A loop tyrosine, followed directly by a phenylalanine on a strand, marks an aromatic-rich site on the target, a DUF4329 domain-containing protein. The binder is a nanobody (VHH) of 124 residues. All structures and binding effects described here are model predictions, and experiments might show something different.

Target sequence: MVGPFDSLMTLAPELCTVVKELPGATAGNTREGQEYCGVIYQRNFESAFYASHPSTLSHPLPMPGGRKSCRPPEFVSDPDAQTVNIYADFHSHPAITGFSPEDLQLRTQRYYFRMMFNPVCEIRLYDFQGRTVFILEGGQFVPVKRITDDLRGE

Starting binder sequence: EVQVVESGGGLVQPGGSLRLSCAASGFASDTKVIVMAWYRQAPGNQHERVAIIADDGNINYRDSVKGRFTISRDNAKNTGYLQMNSLKSEDTAVYYCATSTHYLSLLTGPFDYWGQGTQVTVSS

In silico complex, binder last:
């Protein structure tokens, strides 16, 4: 795991630094690149944030271009906590890109947010309820785009 | 007009208990309180978050109050509560209720609406 951190604003840059050193994480394209993913959580009764150890799914999805995807874990095992509160998932892109349409269409009841970062550590956060994309800029999450109801369906 | 009103503060002995209430009202019919939090400020100190609760029951506490304080809420009444047990002199502060209509406040603050505060004094 990666942590502890006082806030997501300090967690996210450090997590990106850790992931950038992993195989294929900065390959610059989807065919040779590798996404890494995990979850962002707090231990019950603690205020600090943690990221689960970045991992990958090895299977390309049946999509044009042979794109590989990463499925974040449904559960976190933390030896120093009986229970955890999961706030977000995260994944890396091996190219300098932002959220894909697929990143923004998936909603989970367990996660409030989705975070992504790319090889230059541009960090984006999606608020599923507010349907708003944020970028981390100057140590703050700044809103940059709102996703309309028509794009999410009912 | 949105209003946030705290009540239940007072003077207690060390080891005593208090229950704070936070009544939020004046929201539009299609808007609801998503996150409620309790902050406190002692003289000479910065605001510090004590406890936070989301409308889905997700809860977190400051390390120094864990096991002594319990946050809860009644979503139908837009009312939050802070049960404070085993109070210590270091808990002496003005306690503020803060509310927000979005989940981002769980990670970053700030909160949209604040009460005026209620004094809690723990003195032997």
């Amino acid at each position: 795991m990666v942590g502890p951190f006082d806030s997501l604003m300090t967690l996210a840059p450090e997590l990106c630094t850790v992931v950038k050193e992993l195989p294929g994480a900065t390959a610059g394209n989807t065919r040779e690149g590798q996404e890494y993913c995990g979850v962002i959580y707090q231990r019950n009764f603690e205020s600090a944030f943690y990221a689960s150890h970045p991992s990958t799914l090895s299977h390309p999805l049946p999509m044009p271009g042979g794109r590989k995807s990463c499925r974040p874990p449904e559960f976190v095992s933390d030896p120093d906590a009986q229970t955890v509160n999961i706030y977000a998932d995260f994944h890396s892109h091996p190219a300098i890109t932002g959220f894909s349409p697929e990143d923004l269409q998936l909603r989970t009841q367990r996660y409030y947010f989705r975070m992504m970062f790319n090889p230059v550590c541009e960090i984006r956060l999606y608020d599923f309820q507010g349907r708003t994309v944020f970028i981390l800029e100057g140590g703050q999450f700044v809103p940059v785009k709102r996703i309309t109801d028509d794009l999410r369906g009912e | 007009e949105v209003q946030v009103v705290e009540s239940g503060g007072g003077l207690v002995q060390p080891g005593g208990s208090l229950r704070l209430s936070c009544a939020a009202s004046g929201f539009a019919s299609d808007t609801k309180v998503i996150v409620m939090a309790w902050y406190r400020q002692a003289p000479g100190n910065q605001h510090e978050r004590v406890a936070i609760i989301a409308d889905d029951g997700n809860i977190n506490y400051r390390d120094s109050v864990k096991g002594r304080f319990t946050i809860s809420r009644d979503n139908a009444k837009n009312t939050g509560y802070l049960q404070m047990n085993s109070l210590k002199s270091e808990d002496t502060a003005v306690y503020y209720c803060a509310t927000s209509t979005h989940y981002l406040s769980l990670l970053t603050g700030p909160f949209d609406y604040w009460g005026q505060g209620t004094q809690v004094t723990v003195s032997s």

Residues are numbered sequentially along each chain, without an antibody numbering scheme. The target's aromatic pair is Y112 and F113, and the site also includes F45, F49 and Y87, the helical residues L8 and M9, and the acidic loop residues D6 and E46. Each candidate is made from the running best and compared with it. That role first falls to the starting design, which cannot be placed reliably on the target.

In the L104D variant, mutated in the binder's CDR3, predicted recognition of the target is poorer than in the running best. Neither design has a dependable binding geometry, so contacts cannot explain the difference. The position may prefer a hydrophobic side chain to a carboxylate.

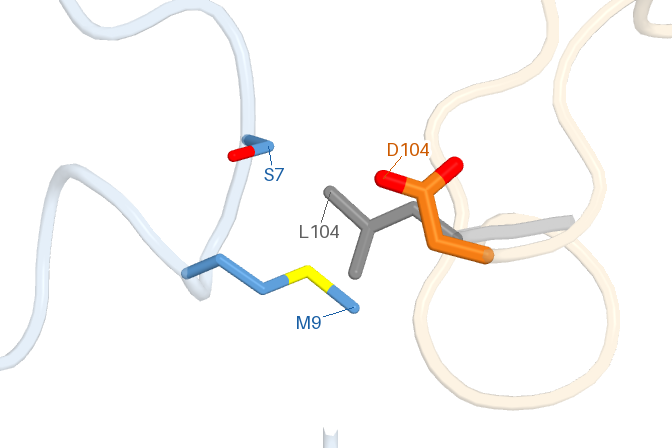
L104D near target S7 and M9, with the old binder laid onto the new pose, the old side chain in gray, the new one in orange and target residues in blue. These views use one predicted model apiece and draw its polar contacts as dashes; a bond that most other predictions lack is treated as absent in the text.

With L104G, the binder is predicted to hold the target less firmly, and its placement is again uncertain. Glycine adds no charge, so loss of the leucine's nonpolar bulk is the simplest reading of both results. The starting design remains the running best.

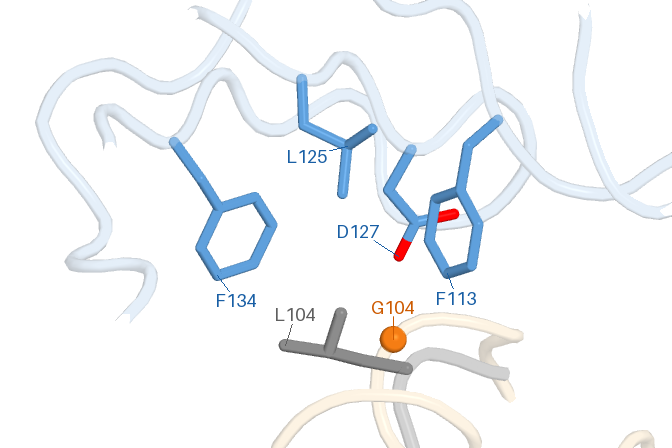
L104G, shown with target F113, L125, D127 and F134.

With P110K in place in CDR3, the modelled binder appears to outbind the running best. The complex now has a defined arrangement, in which K110 only grazes target M9 and Q140. Such light contact suggests that the benefit may come from freeing the loop of proline's backbone constraint. P110K is carried forward.

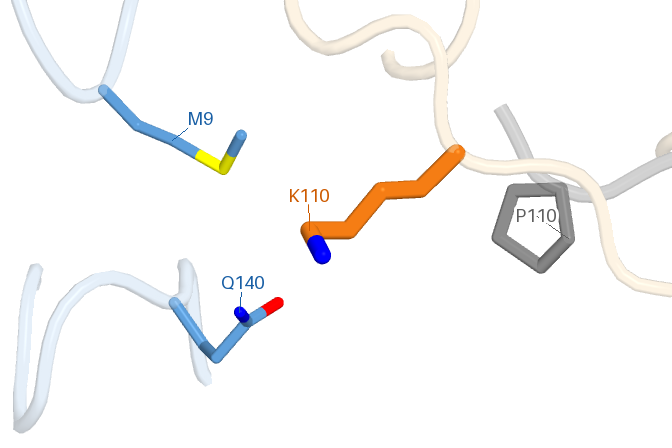
P110K, shown with target M9 and Q140.

The L107S variant's computed affinity probably sinks far below that of the running best. In CDR3, L107 lies against target L8, F49, Y87 and F113, and its backbone hydrogen-bonds to that of L8. With serine, the binder has no reliable placement. A small polar side chain presumably cannot fill this hydrophobic patch, and leucine stays.

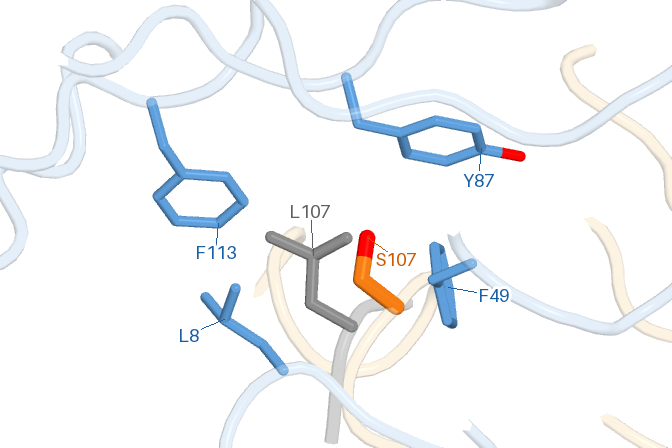
L107S, with the variant laid onto the earlier design's pose among target L8, F49, Y87 and F113.

In the G109H variant, also mutated in CDR3, predicted recognition of the target is improved over the running best. The glycine has no persistent contact, whereas H109 rests against target D6 and hydrogen-bonds to its backbone. Elsewhere, binder R49 gains a salt bridge with D6, and binder N58 gains a hydrogen bond and packing with target Y87. The histidine may therefore help seat the wider interface. G109H joins P110K in the running best.

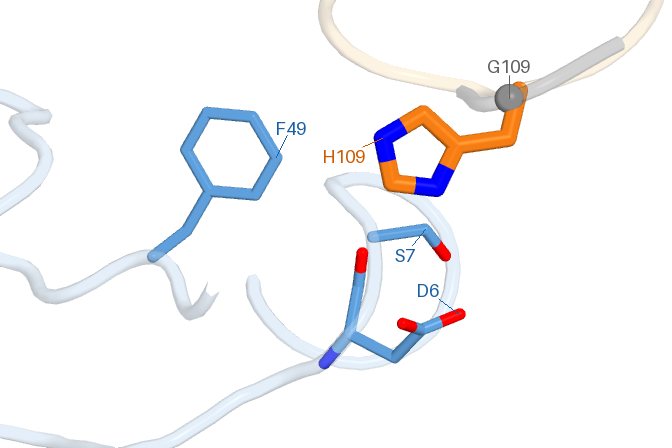
G109H, shown with target D6, S7 and F49.

With Y103F, the binder is expected to hold the target much less firmly. Y103 in CDR3 packs against target Y112, F113 and Q129, and the phenylalanine variant has no well-defined bound position. Only the hydroxyl is removed, which suggests that this group matters, although the modelled contacts show no hydrogen bond to explain why.

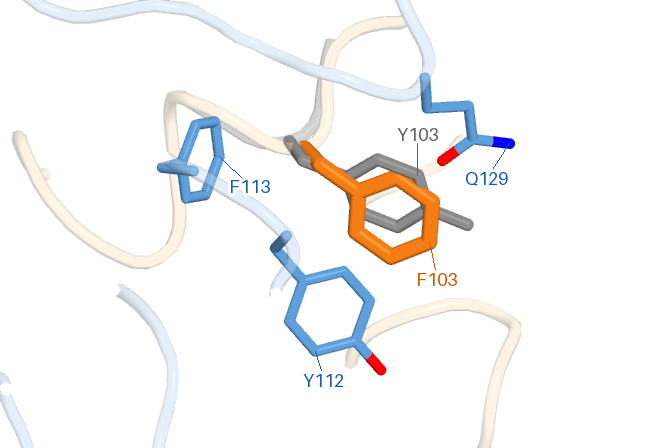
Y103F, shown with target Y112, F113 and Q129.

With Y103R in place, the binder appears in the model to underperform the running best by a wide margin. Arginine still lies against target Y112 and F113, and it hydrogen-bonds to Q129. Binder N58, D63 and H109 gain contacts, while binder N60 loses its packing with target S47. These changes do not account for so large a drop, though a flexible, charged chain may be a poor substitute for the phenol ring. Y103 is retained.

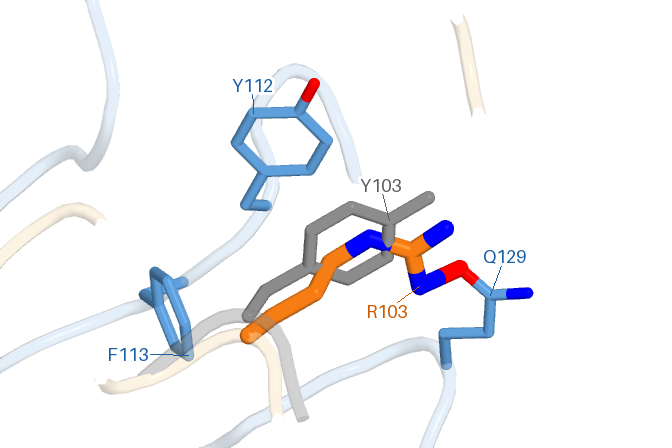
Y103R, shown with target Y112, F113 and Q129.

The N58G variant's predicted affinity probably falls far below that of the running best. N58 in CDR2 hydrogen-bonds to target N85, Y87 and Y112 and also leans on Y87. Glycine has no side chain to make these bonds, and the variant cannot be positioned with confidence. The amide likely helps fix CDR2 against the polar groups of the site.

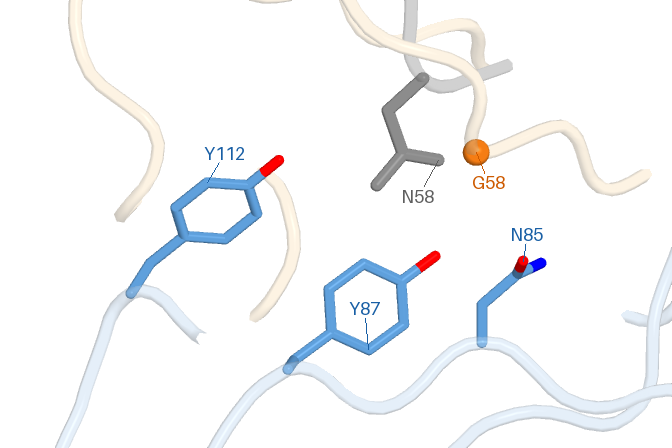
N58G, shown with target N85, Y87 and Y112.

In the D56W variant, computed recognition of the target is far poorer than in the running best. D56, also in CDR2, sits against target Y112 and hydrogen-bonds to it, while tryptophan yields no trustworthy complex. A carboxylate is a good acceptor for a tyrosine hydroxyl, and losing that pairing may outweigh any packing an indole could offer.

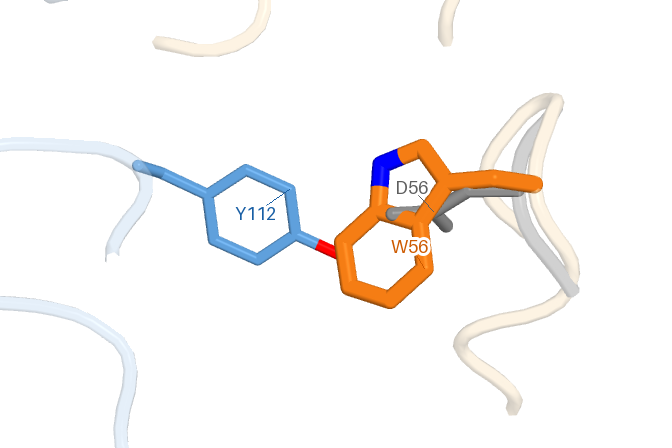
D56W, with the variant laid onto the earlier design's pose beside target Y112.

With N60Y in CDR2, the binder is predicted to hold the target about as firmly as before. N60 hydrogen-bonds to target Q42 and the E46 backbone and touches S47, whereas tyrosine bonds to and packs against Q42 alone. Binder N58, I59 and T101 gain contacts with target N85, F45 and Q129, respectively, but the R49 salt bridge and the contacts of N58 with target Y87 disappear. The gains and losses plausibly cancel, and the running best keeps N60.

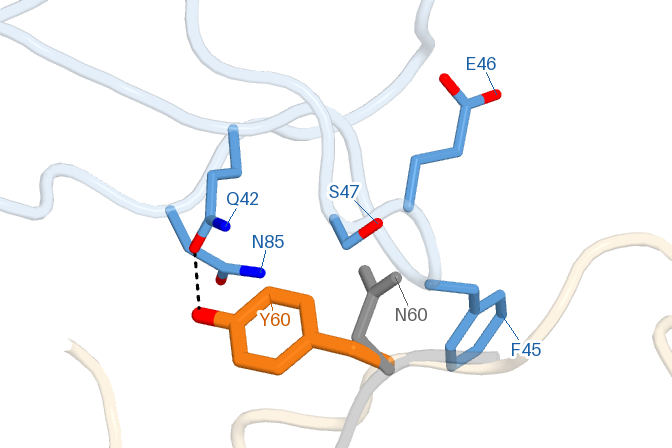
N60Y, shown with target Q42, F45, E46, S47 and N85.

With T108K in place in CDR3, the modelled binder appears to fall far short of the running best. Threonine rests on target M9, while lysine lies against S7 and F49 instead. Binder L104 and H109 pick up packing with target F141, and H109 also with M9, but binder R49 loses its salt bridge with D6 and binder N58 loses its hold on Y87. N60Y shows the same losses without a penalty, so the poor fit of a long, charged chain near M9 may be the larger problem.

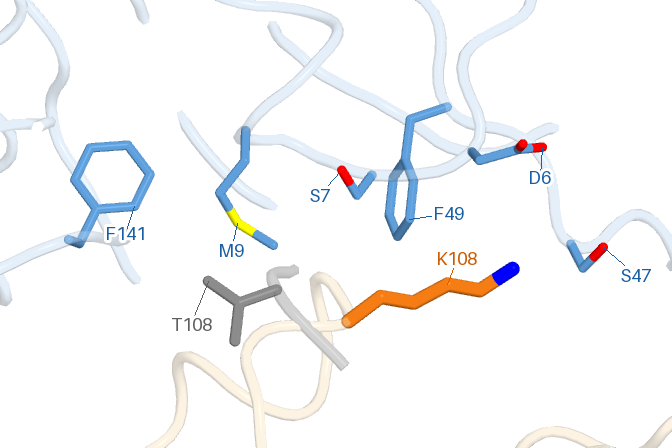
T108K, shown with target D6, S7, M9, S47, F49 and F141.

The N58D variant's modelled affinity probably drops far below that of the running best. Where asparagine bonds to target N85, Y87 and Y112, aspartate leaves the binding geometry unresolved. It has nearly the same shape, but it is charged and its side chain cannot donate a hydrogen bond. Together with N58G, this points to a need for the neutral amide.

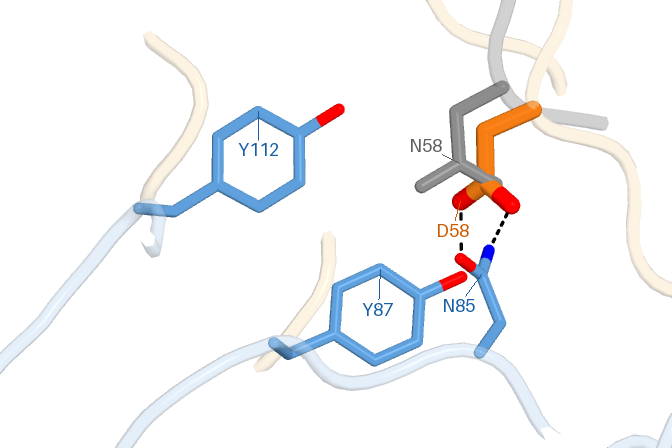
N58D, shown with target N85, Y87 and Y112.

In the D56N variant, recognition of the target is predicted to be much poorer than in the running best. Aspartate pairs with target Y112, but the asparagine variant has no dependable placement. Size hardly changes here, so the bulk of tryptophan cannot be the whole explanation at this position. Both results fit a preference for the carboxylate, and D56 stays.

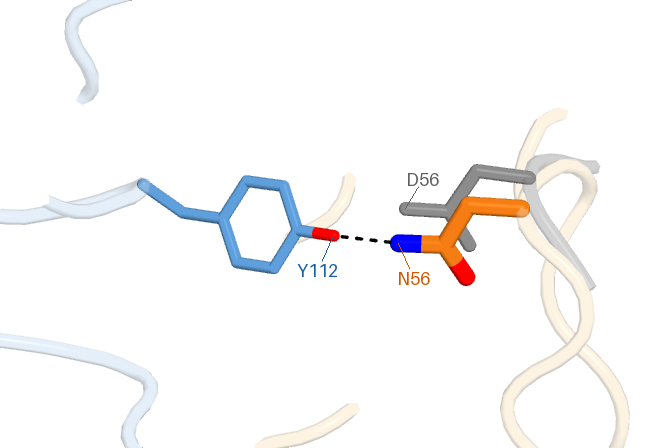
D56N, shown with target Y112.

With Y103W, the binder is computed to hold the target far less firmly. The tyrosine's packing against target Y112, F113 and Q129 gives way to an uncertain arrangement. Tryptophan is larger and lacks the phenolic hydroxyl, and as with phenylalanine, aromatic character alone seems insufficient.

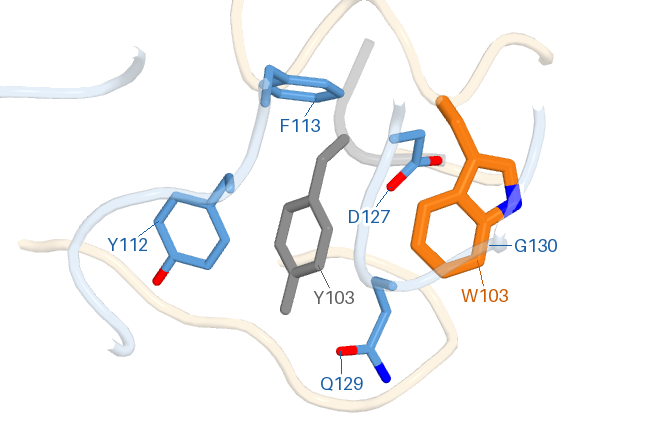
Y103W, shown with target Y112, F113, D127, Q129 and G130.

With Y103I in place, the binder is predicted to underperform the running best severely. Isoleucine keeps contact with target Y112 and F113 but no longer reaches Q129, and binder N58 gains packing with Y112. Arginine does reach Q129 and also fares badly, so reach alone is not the explanation. The position appears to need tyrosine's combination of a flat ring and a polar tip.

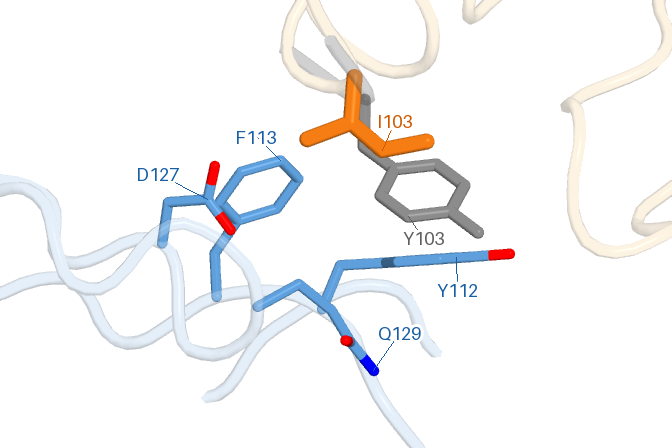
Y103I, shown with target Y112, F113, D127 and Q129.

The D30G variant's predicted affinity probably rises above that of the running best. Position 30 lies in the binder's CDR1, and neither aspartate nor glycine makes lasting contact with the target, so the contacts do not explain the gain. An indirect effect of removing a charge or loosening the backbone is possible. D30G is carried forward.

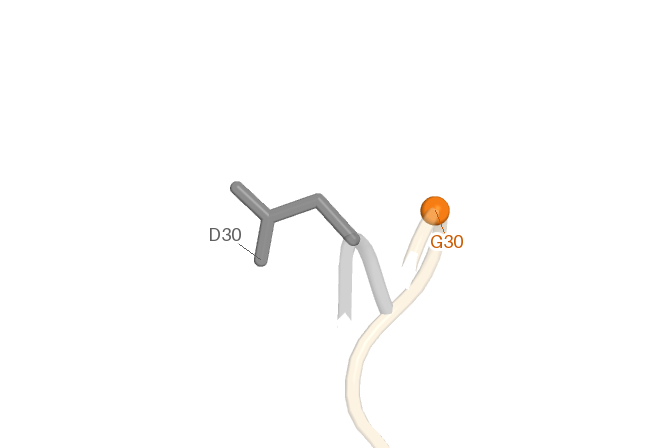
D30G, with no target residue close enough to be drawn.

The best design overall combines D30G, G109H and P110K. It is predicted to bind far better than the starting design, and its interface is modelled with moderate confidence.

Final binder sequence: EVQVVESGGGLVQPGGSLRLSCAASGFASGTKVIVMAWYRQAPGNQHERVAIIADDGNINYRDSVKGRFTISRDNAKNTGYLQMNSLKSEDTAVYYCATSTHYLSLLTHKFDYWGQGTQVTVSS

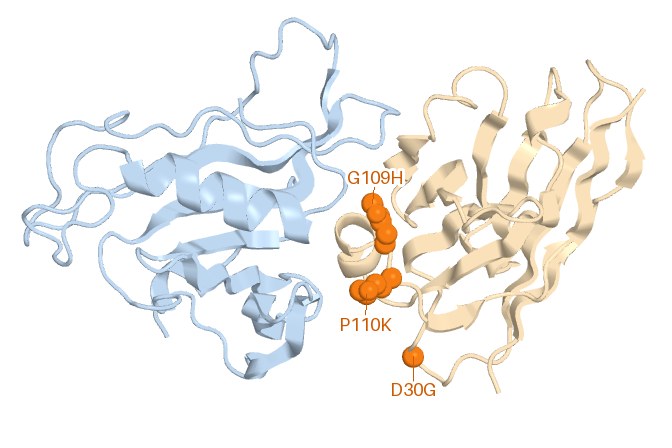
The whole final complex, with the target in pale blue, the binder in pale orange and the side chains that differ from the start as orange spheres.

Against this target, the predictions favor a CDR3 that covers the aromatic surface with a tyrosine and leucines. Binder Y103 lies against target Y112, F113 and Q129, while binder L107 fills the patch formed by L8, F49, Y87 and F113 and pairs with the L8 backbone. Binder L104 meets target F113 and F134, and binder L106, which no candidate tests, meets Y87 and Y112. Further along the loop, the preferred residues are a compact T108 against target M9, H109 against target D6, and lysine over proline at 110. Away from the interface, glycine is favored over aspartate at binder position 30.

In CDR2, the predictions favor closely matched polar groups: a carboxylate at 56 for target Y112, and a neutral amide at 58 for target Y87 and Y112. Binder position 60 accepts either asparagine or tyrosine, both of which bond to target Q42. Binder I59, Y61 and K66 gather around target F45, and the framework residues R49 and K66 form salt bridges with target D6 and E46, respectively, although no mutation tests these positions directly.

The changes the predictions disfavor are small or polar replacements for binder L104 and L107, lysine at 108, and every tested substitute for D56, N58 or Y103. Even the conservative-looking D56N, N58D and Y103F carry large predicted penalties, so a similar shape is not enough at the positions that face the target's tyrosines.